Target, a thioredoxin from Sphingomonadales: MAAKITDITGMDFATATADGAAMVLLDLWSPTCAPCKALAPILEDLAADFAGEVQVYKADVSRDQALAERFAARSLPTLALCRGGVEIDRIVGLRSRAQLTLWLESHL

Starting design, a 63-residue minibinder: MSELERLGKQAFEKYKDADEKYIYYYAFMYYLENMSGDDEIEAEDYYEFFYYFDELVQEYKNQ

Predicted complex (target, then binder):
């Protein structure tokens, strides 16, 4: 079963992610961001790989100014990793699947 | 031809028969790994590369 990445555009971050895993990965993207779109299937694979350990969410920052400002999403894609509602690390731009896997594992 | 066009063609030749789900991702990674100069990649460079690469893919599918 393919893991779904929950879209939280327009929602309060804490409320939208309250029922998820303790560790949250937020994909900050926009429709005009070509590398964001290219990354999407990789994130779907990672969401499946880390199910139960990391919950993956996405938000369209072109439609959510509040979320963009909260995470200072000035360059896209931004992958914000949070634990307990607090951002603990981030990656901006594209990385290999292996790099993203190691990155997530290093925080588990 | 520009570096962007050269790298786009090289990525296309390498990945044109790969799983369509991933080929744009592979192409972007190829571009990032092989572009000259330092590190600062503007959003516009990604956009231009995507559309050039996409043109190659669409032409290939129409053969």
């Amino acid at each position: 079963m393919a893991a779904k990445i929950t879209d939280i555009t327009g929602m309060d971050f804490a409320t939208a992610t309250a029922d998820g895993a303790a560790m949250v990965l937020l994909d900050l993207w926009s429709p005009t961001c070509a590398p964001c779109k290219a990354l999407a299937p990789i994130l779907e694979d990672l969401a499946a790989d880390f199910a139960g350990e990391v919950q993956v969410y996405k938000a369209d920052v072109s439609r959510d100014q509040a979320l963009a400002e909260r995470f200072a999403a000035r360059s896209l894609p931004t992958l914000a990793l949070c634990r307990g509602g607090v951002e603990i690390d981030r990656i901006v731009g594209l990385r290999s699947r292996a790099q993203l896997t190691l990155w997530l594992e290093s925080h588990l | 031809m520009s570096e962007l066009e050269r790298l786009g063609k090289q990525a296309f030749e390498k990945y044109k028969d790969a799983d369509e789900k991933y080929i744009y991702y592979y192409a972007f990674m190829y571009y990032l790994e092989n572009m000259s100069g330092d590190d600062e990649i503007e959003a516009e460079d990604y956009y231009e590369f995507f559309y050039y690469f996409d043109e190659l893919v669409q032409e290939y599918k129409n053969q």

The site combines a largely nonpolar helical surface of the target (A34, P35, A38, P41, I42) with the target loop from G93 to S96 and the start of the following helix. In the starting design, binder Y25, F28 and M29 on helix 2 lie across this surface and loop. Binder Y46 and F50 on helix 3 cover the end near target A34 and P35, while binder K21 and Y22 meet target P41. All structures and binding outcomes described here are computed, and none is measured in an assay. Replacements are always in the binder, and target residues are labelled as such.

In trial 1, with F28→N, predicted binding suffers greatly. F28 rests against target A34, P35, A38 and L94, whereas the asparagine variant cannot be placed reliably on the target. A small polar amide is probably a poor substitute for a ring on so nonpolar a patch, and F28 stays.

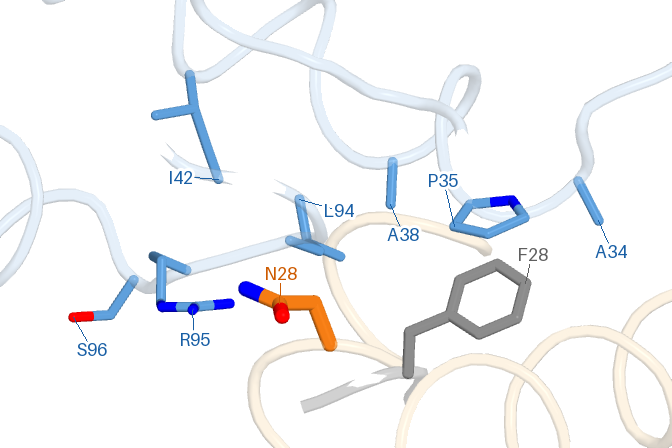
F28→N, with the old side chain in gray, the new one in orange, and target residues including A34, P35, A38 and L94 in blue. Throughout, dashed lines are the polar contacts of just the one model drawn; the text goes by what most predictions agree on, which may be fewer bonds.

Trial 2, Y24→A, gives a binder predicted to be on par with the best design so far. In this pose, either side chain on helix 2 only grazes target A38, so the ring appears to have little contact to lose. Y24 is retained.

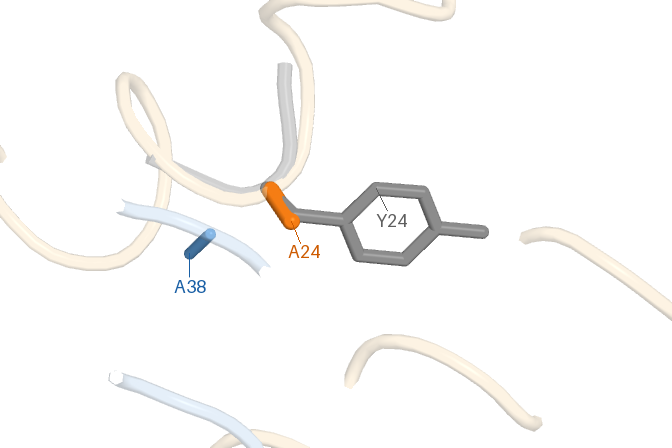
Y24→A beside target A38.

Trial 3 assesses E55→K, and its predicted binding is much stronger. Neither residue at this helix 3 position keeps contact with the target, but the pose shifts. K21 leaves target P41 for a salt bridge with target E44, Y24 settles against target A34, and Y25 reaches target P41. Y22 loses its packing with target I42 and its hydrogen bond to target D45. The charge reversal may favor this arrangement indirectly, although the contacts do not show how. K55 is carried forward.

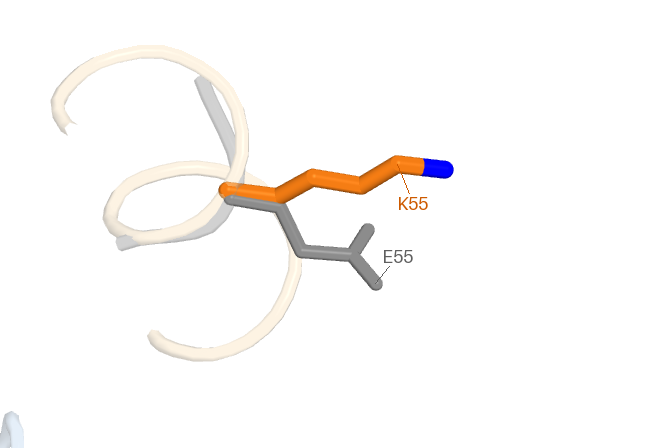
E55→K, with the old binder laid onto the new pose and no target residue near enough to draw.

In trial 4, with Y25→Q, F28→Y, D39→I and F50→Y together, predicted binding falls sharply. Beforehand, Y25 covers target P41 and I42, F28 meets target A38, I42, L94 and R95, and F50 meets target A34, P35, A38 and L94; loop residue D39 has no stable contact. The variant has no dependable pose. Making three packing positions more polar is a plausible cause, but no single replacement can be blamed, and none is kept.

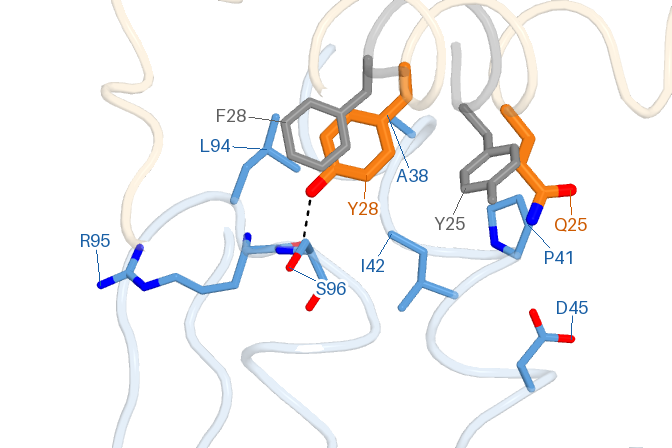
F28→Y and Y25→Q among target residues including A38, P41, I42 and L94.

Trial 5, K9→I with I41→L, gives a binder predicted to be tighter than the best design so far. Position 9 on helix 1 stays out of the interface. In the loop, I41 packs against target R95, whereas L41 only brushes target L94, R95, S96 and Q99. Elsewhere, Y25 gains a hydrogen bond to target R97, which may contribute. The effects of the two replacements cannot be separated, and both are carried forward.

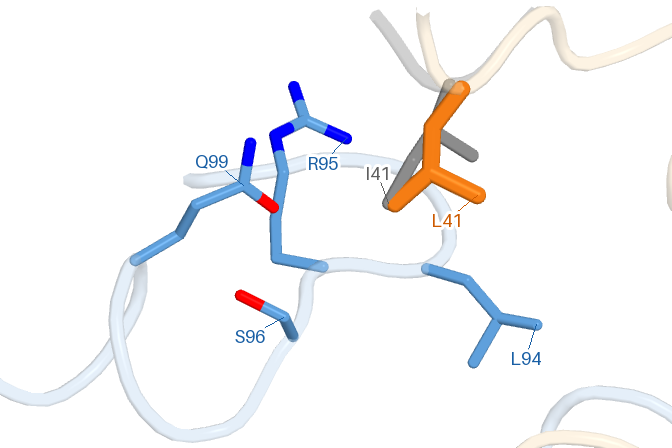
I41→L beside target L94, R95, S96 and Q99.

Trial 6 examines Y47→F on helix 3, and its modelled binding is about the same. The ring still lies against target P35, but the hydrogen bond to the backbone of target L76 goes with the hydroxyl. The bond from Y25 to target R97 is also lost. Neither seems essential in this setting, and the replacement is not adopted.

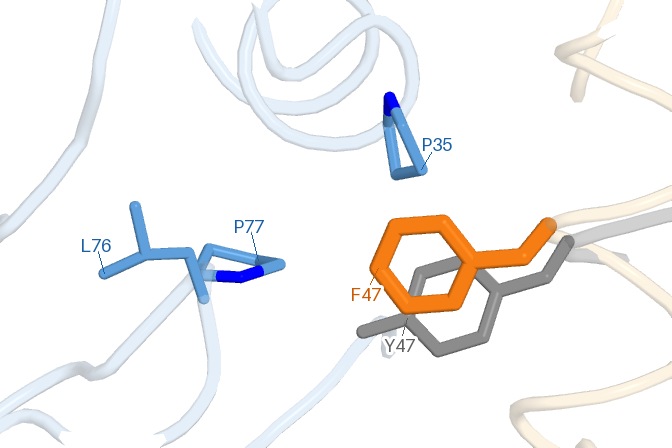
Y47→F beside target P35, L76 and P77.

In trial 7, with D38→E, predicted binding is essentially unaffected. The loop side chain grows by one methylene and keeps its charge, and neither form holds a contact with the target. The best design so far is unchanged.

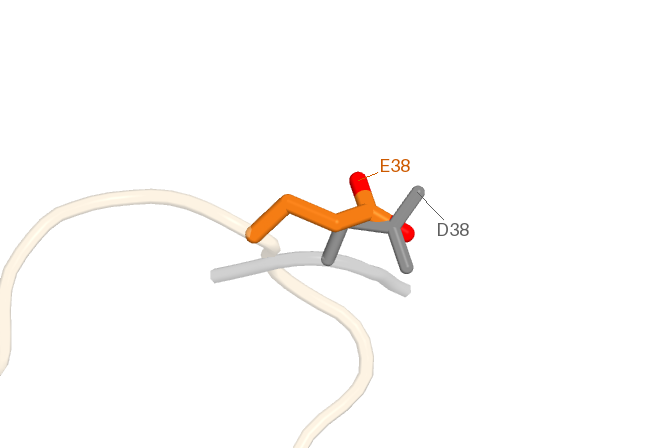
D38→E, with no target residue near enough to draw.

Trial 8, F50→H, gives a binder expected to be far looser. Phenylalanine spans target A34, P35, A38 and L94, while histidine keeps only target A34. The pose shifts, restoring some starting contacts but taking Y24 off target A34 and Y25 off target P41. The smaller, more polar ring probably fails to fill this hydrophobic patch. F50 stays.

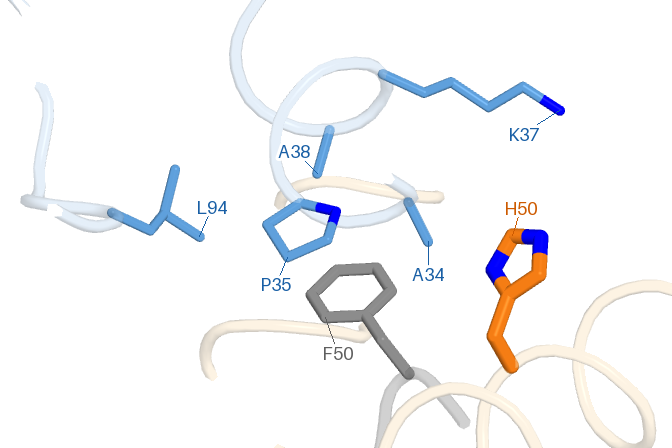
F50→H among target A34, P35, K37, A38 and L94.

Trial 9 assesses Y47→N, and its predicted binding is stronger than that of the best design so far. Tyrosine packs against target P35 and bonds to the backbone of target L76, whereas asparagine only skims target P35. These contacts do not explain the gain, though they agree with trial 6 that the hydrogen bond is dispensable. N47 is carried forward.

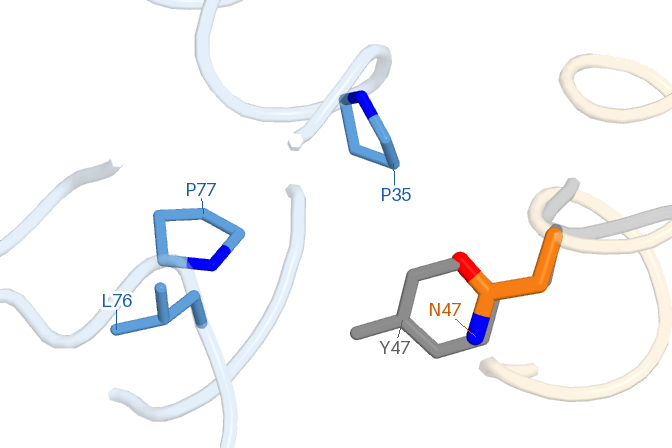
Y47→N beside target P35, L76 and P77.

In trial 10, with D38→E now made alongside N47, computed binding hardly changes. Again neither acidic side chain engages the target, and D38 remains.

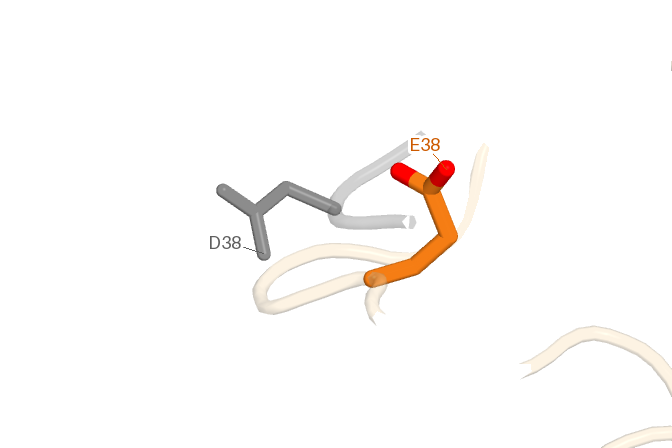
D38→E, shown without target residues because none is close enough.

Trial 11, L32→M on helix 2, leaves predicted binding level with the best design so far. Leucine has no lasting target contact, and the longer, more flexible methionine just reaches target S96. So light a touch apparently adds little, and it is not kept.

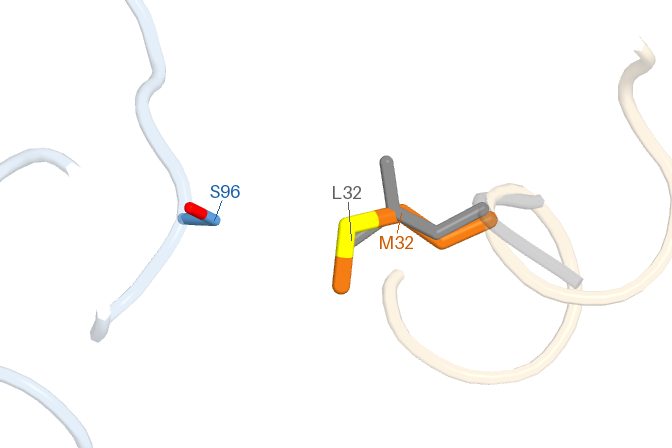
L32→M beside target S96.

Trial 12 examines Y24→E, and its modelled binding is much weaker. Y24 now lies against target A34, K37 and A38, and glutamate keeps only the latter two. Also lost are the bond from Y25 to target R97 and the packing of Y46 with target G93 and of D54 with target A34. Glutamate forms no salt bridge with target K37 and probably cannot replace the broad surface of the ring. The tolerance of alanine in trial 2 belongs to the earlier pose, where Y24 is scarcely engaged. Y24 stays.

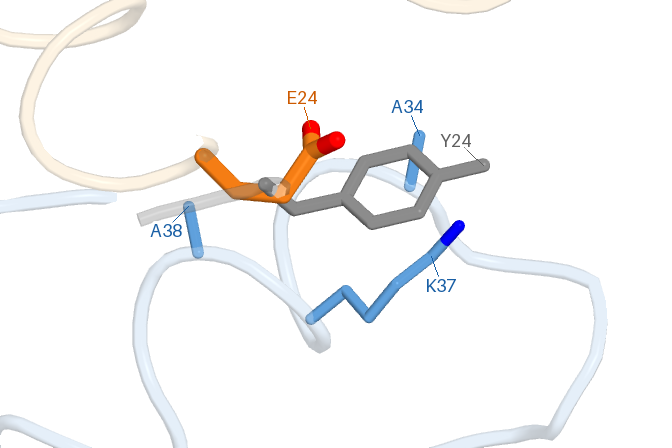
Y24→E beside target A34, K37 and A38.

In trial 13, with F50→V, predicted binding suffers greatly. Valine holds none of the phenylalanine contacts with target A34, P35, A38 and L94. The binder shifts, so that K21 and Y22 gain contacts around target P41, I42 and D45, while Y24 loses its packing. Taken with the histidine variant, this suggests that position 50 needs reach as well as hydrophobicity. F50 is retained.

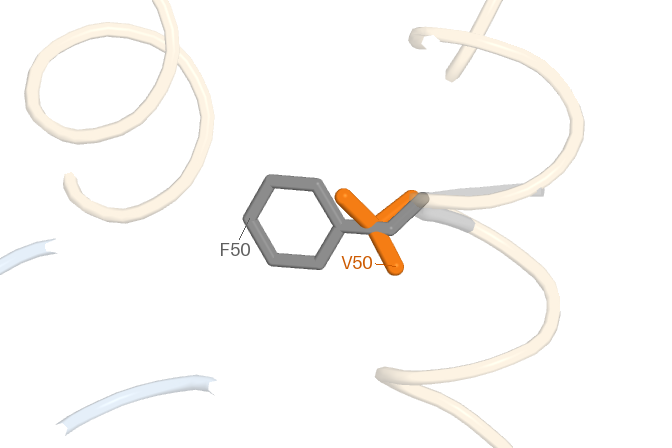
F50→V, with the old binder laid onto the new pose and no target residue near enough to draw.

Trial 14, L32→M with D38→E, gives a binder predicted to match the best design so far. M32 now packs against target S96, where leucine has no stable contact, but position 38 remains unengaged. The pair behaves as each replacement does alone and is not adopted.

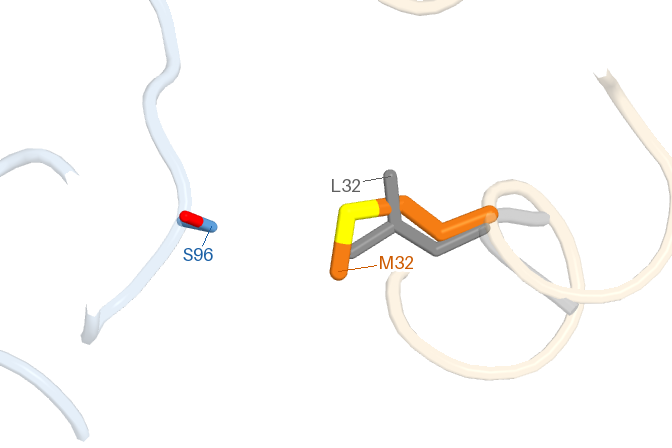
L32→M with target S96 drawn alongside.

Trial 15 assesses L32→M, M35→Y, S36→A and D38→E together, and predicted binding is stronger. M32 again meets target S96. Unlike D38, E38 now packs against target S96 and Q99, with a hydrogen bond to the former and a backbone hydrogen bond to the latter. L41 loses target R95, and Y46 loses target G93. Positions 35 and 36, where helix 2 runs into the loop, hold no target contact before or after, yet they are all that differs from trial 14. One or both may reshape the loop so that E38 can reach these polar partners. All four replacements are carried forward.

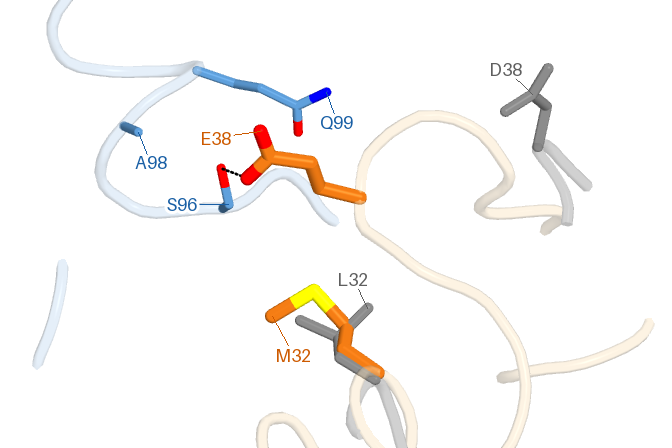
D38→E and L32→M near target S96, A98 and Q99, with the old binder laid onto the new pose.

In trial 16, with Y46→W, modelled binding is about the same. Both rings cover target P35 and L94. Tryptophan gives up the hydrogen bond to the backbone of target L94 and adds packing with target G93, which may be an even exchange. Y46 stays.

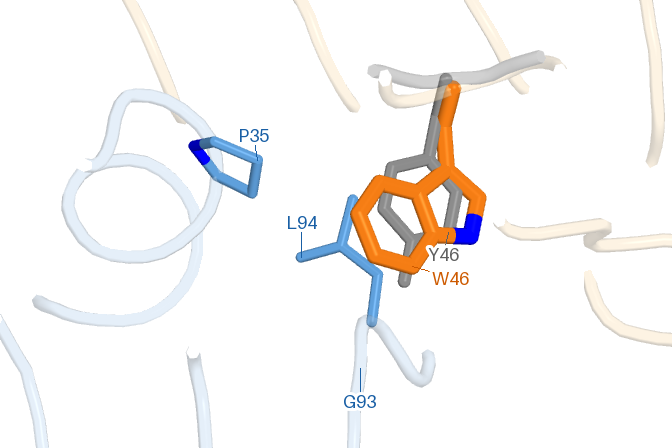
Y46→W beside target P35, G93 and L94.

Trial 17, combining E38→P, D39→G, E40→Y and Y46→Q, gives a binder expected to be looser. P38 loses the glutamate contacts with target S96 and Q99, G39 loses a light touch on target Q99, and position 40 stays unengaged. Q46 keeps the packing and backbone bond with target L94 but leaves target P35. Although L41 gains packing and a backbone bond with target R95, Y25 loses target P41 and R97, and F28 loses target A38. The altered loop, the missing ring or both could be responsible, and none of the replacements is kept.

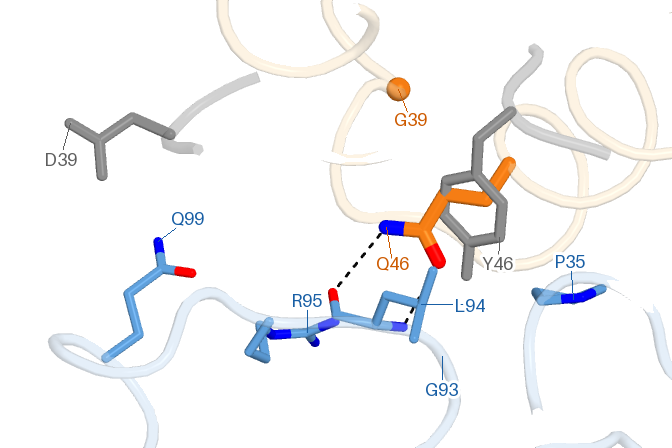
Y46→Q and D39→G with target P35, G93, L94, R95 and Q99.

Trial 18 examines Y22→K, and its predicted binding is on par with that of the best design so far. Lysine does not keep the tyrosine contact with target P41, and neighboring K21 loses its salt bridge to target E44. This edge of the interface seems to contribute little. The replacement is not adopted.

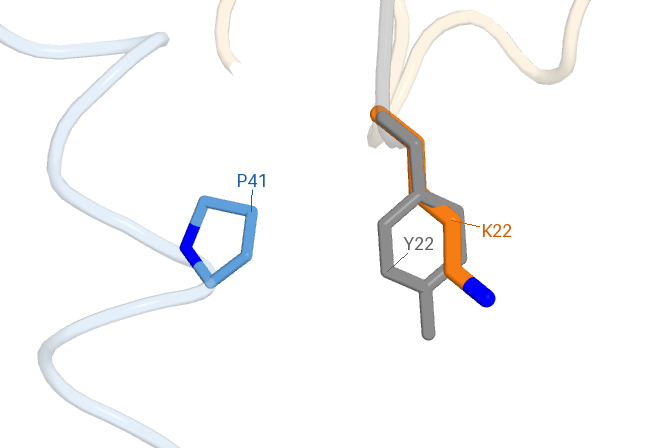
Y22→K beside target P41.

In trial 19, with Y24→L, computed binding falls sharply. Like glutamate, leucine keeps target K37 and A38 but misses target A34. The pose shifts: K21 exchanges target E44 for target D45 and P41, Y22 gains target I42, and Y25 loses target P41 and R97. Since charged and nonpolar side chains both fare poorly, the reach of the ring is probably what counts once Y24 is engaged. Y24 is retained.

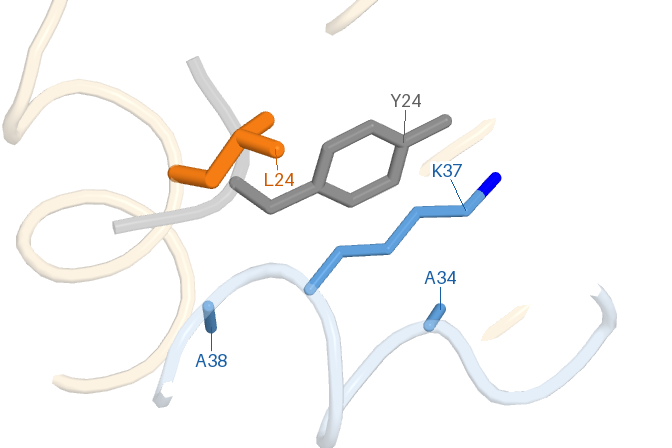
Y24→L beside target A34, K37 and A38.

The best design overall is that of trial 15, which is predicted to bind far more strongly than the starting design. It carries K9→I, L32→M, M35→Y, S36→A, D38→E, I41→L, Y47→N and E55→K.

Final sequence: MSELERLGIQAFEKYKDADEKYIYYYAFMYYMENYAGEDELEAEDYNEFFYYFDKLVQEYKNQ

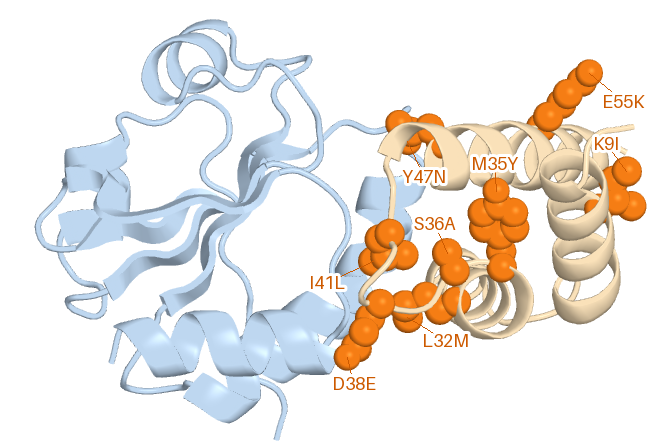
The whole final complex, with the target in pale blue, the binder in pale orange and the side chains that differ from the start as orange spheres.

Against this target, the predictions favor a core of aromatic side chains covering the nonpolar surface from target A34 to I42, together with target L94. Phenylalanine is preferred at binder positions 28 and 50, and tyrosine at 24, where it reaches target A34. Y25 extends the core to target P41, I42 and R97, although it is never varied alone, and position 46 accepts tyrosine or tryptophan. Beside the core, M32 and E38 engage target S96, and E38 also target Q99, with a predicted benefit seen only in the company of Y35 and A36. The predictions also favor K55, N47 and the pair of I9 and L41, which make little or no direct contact, so positions outside the core are worth varying. Position 22 tolerates lysine. The changes to avoid are a small polar residue at 28, a smaller or more polar one at 50, and loss of the ring at 24 once it is seated on the target.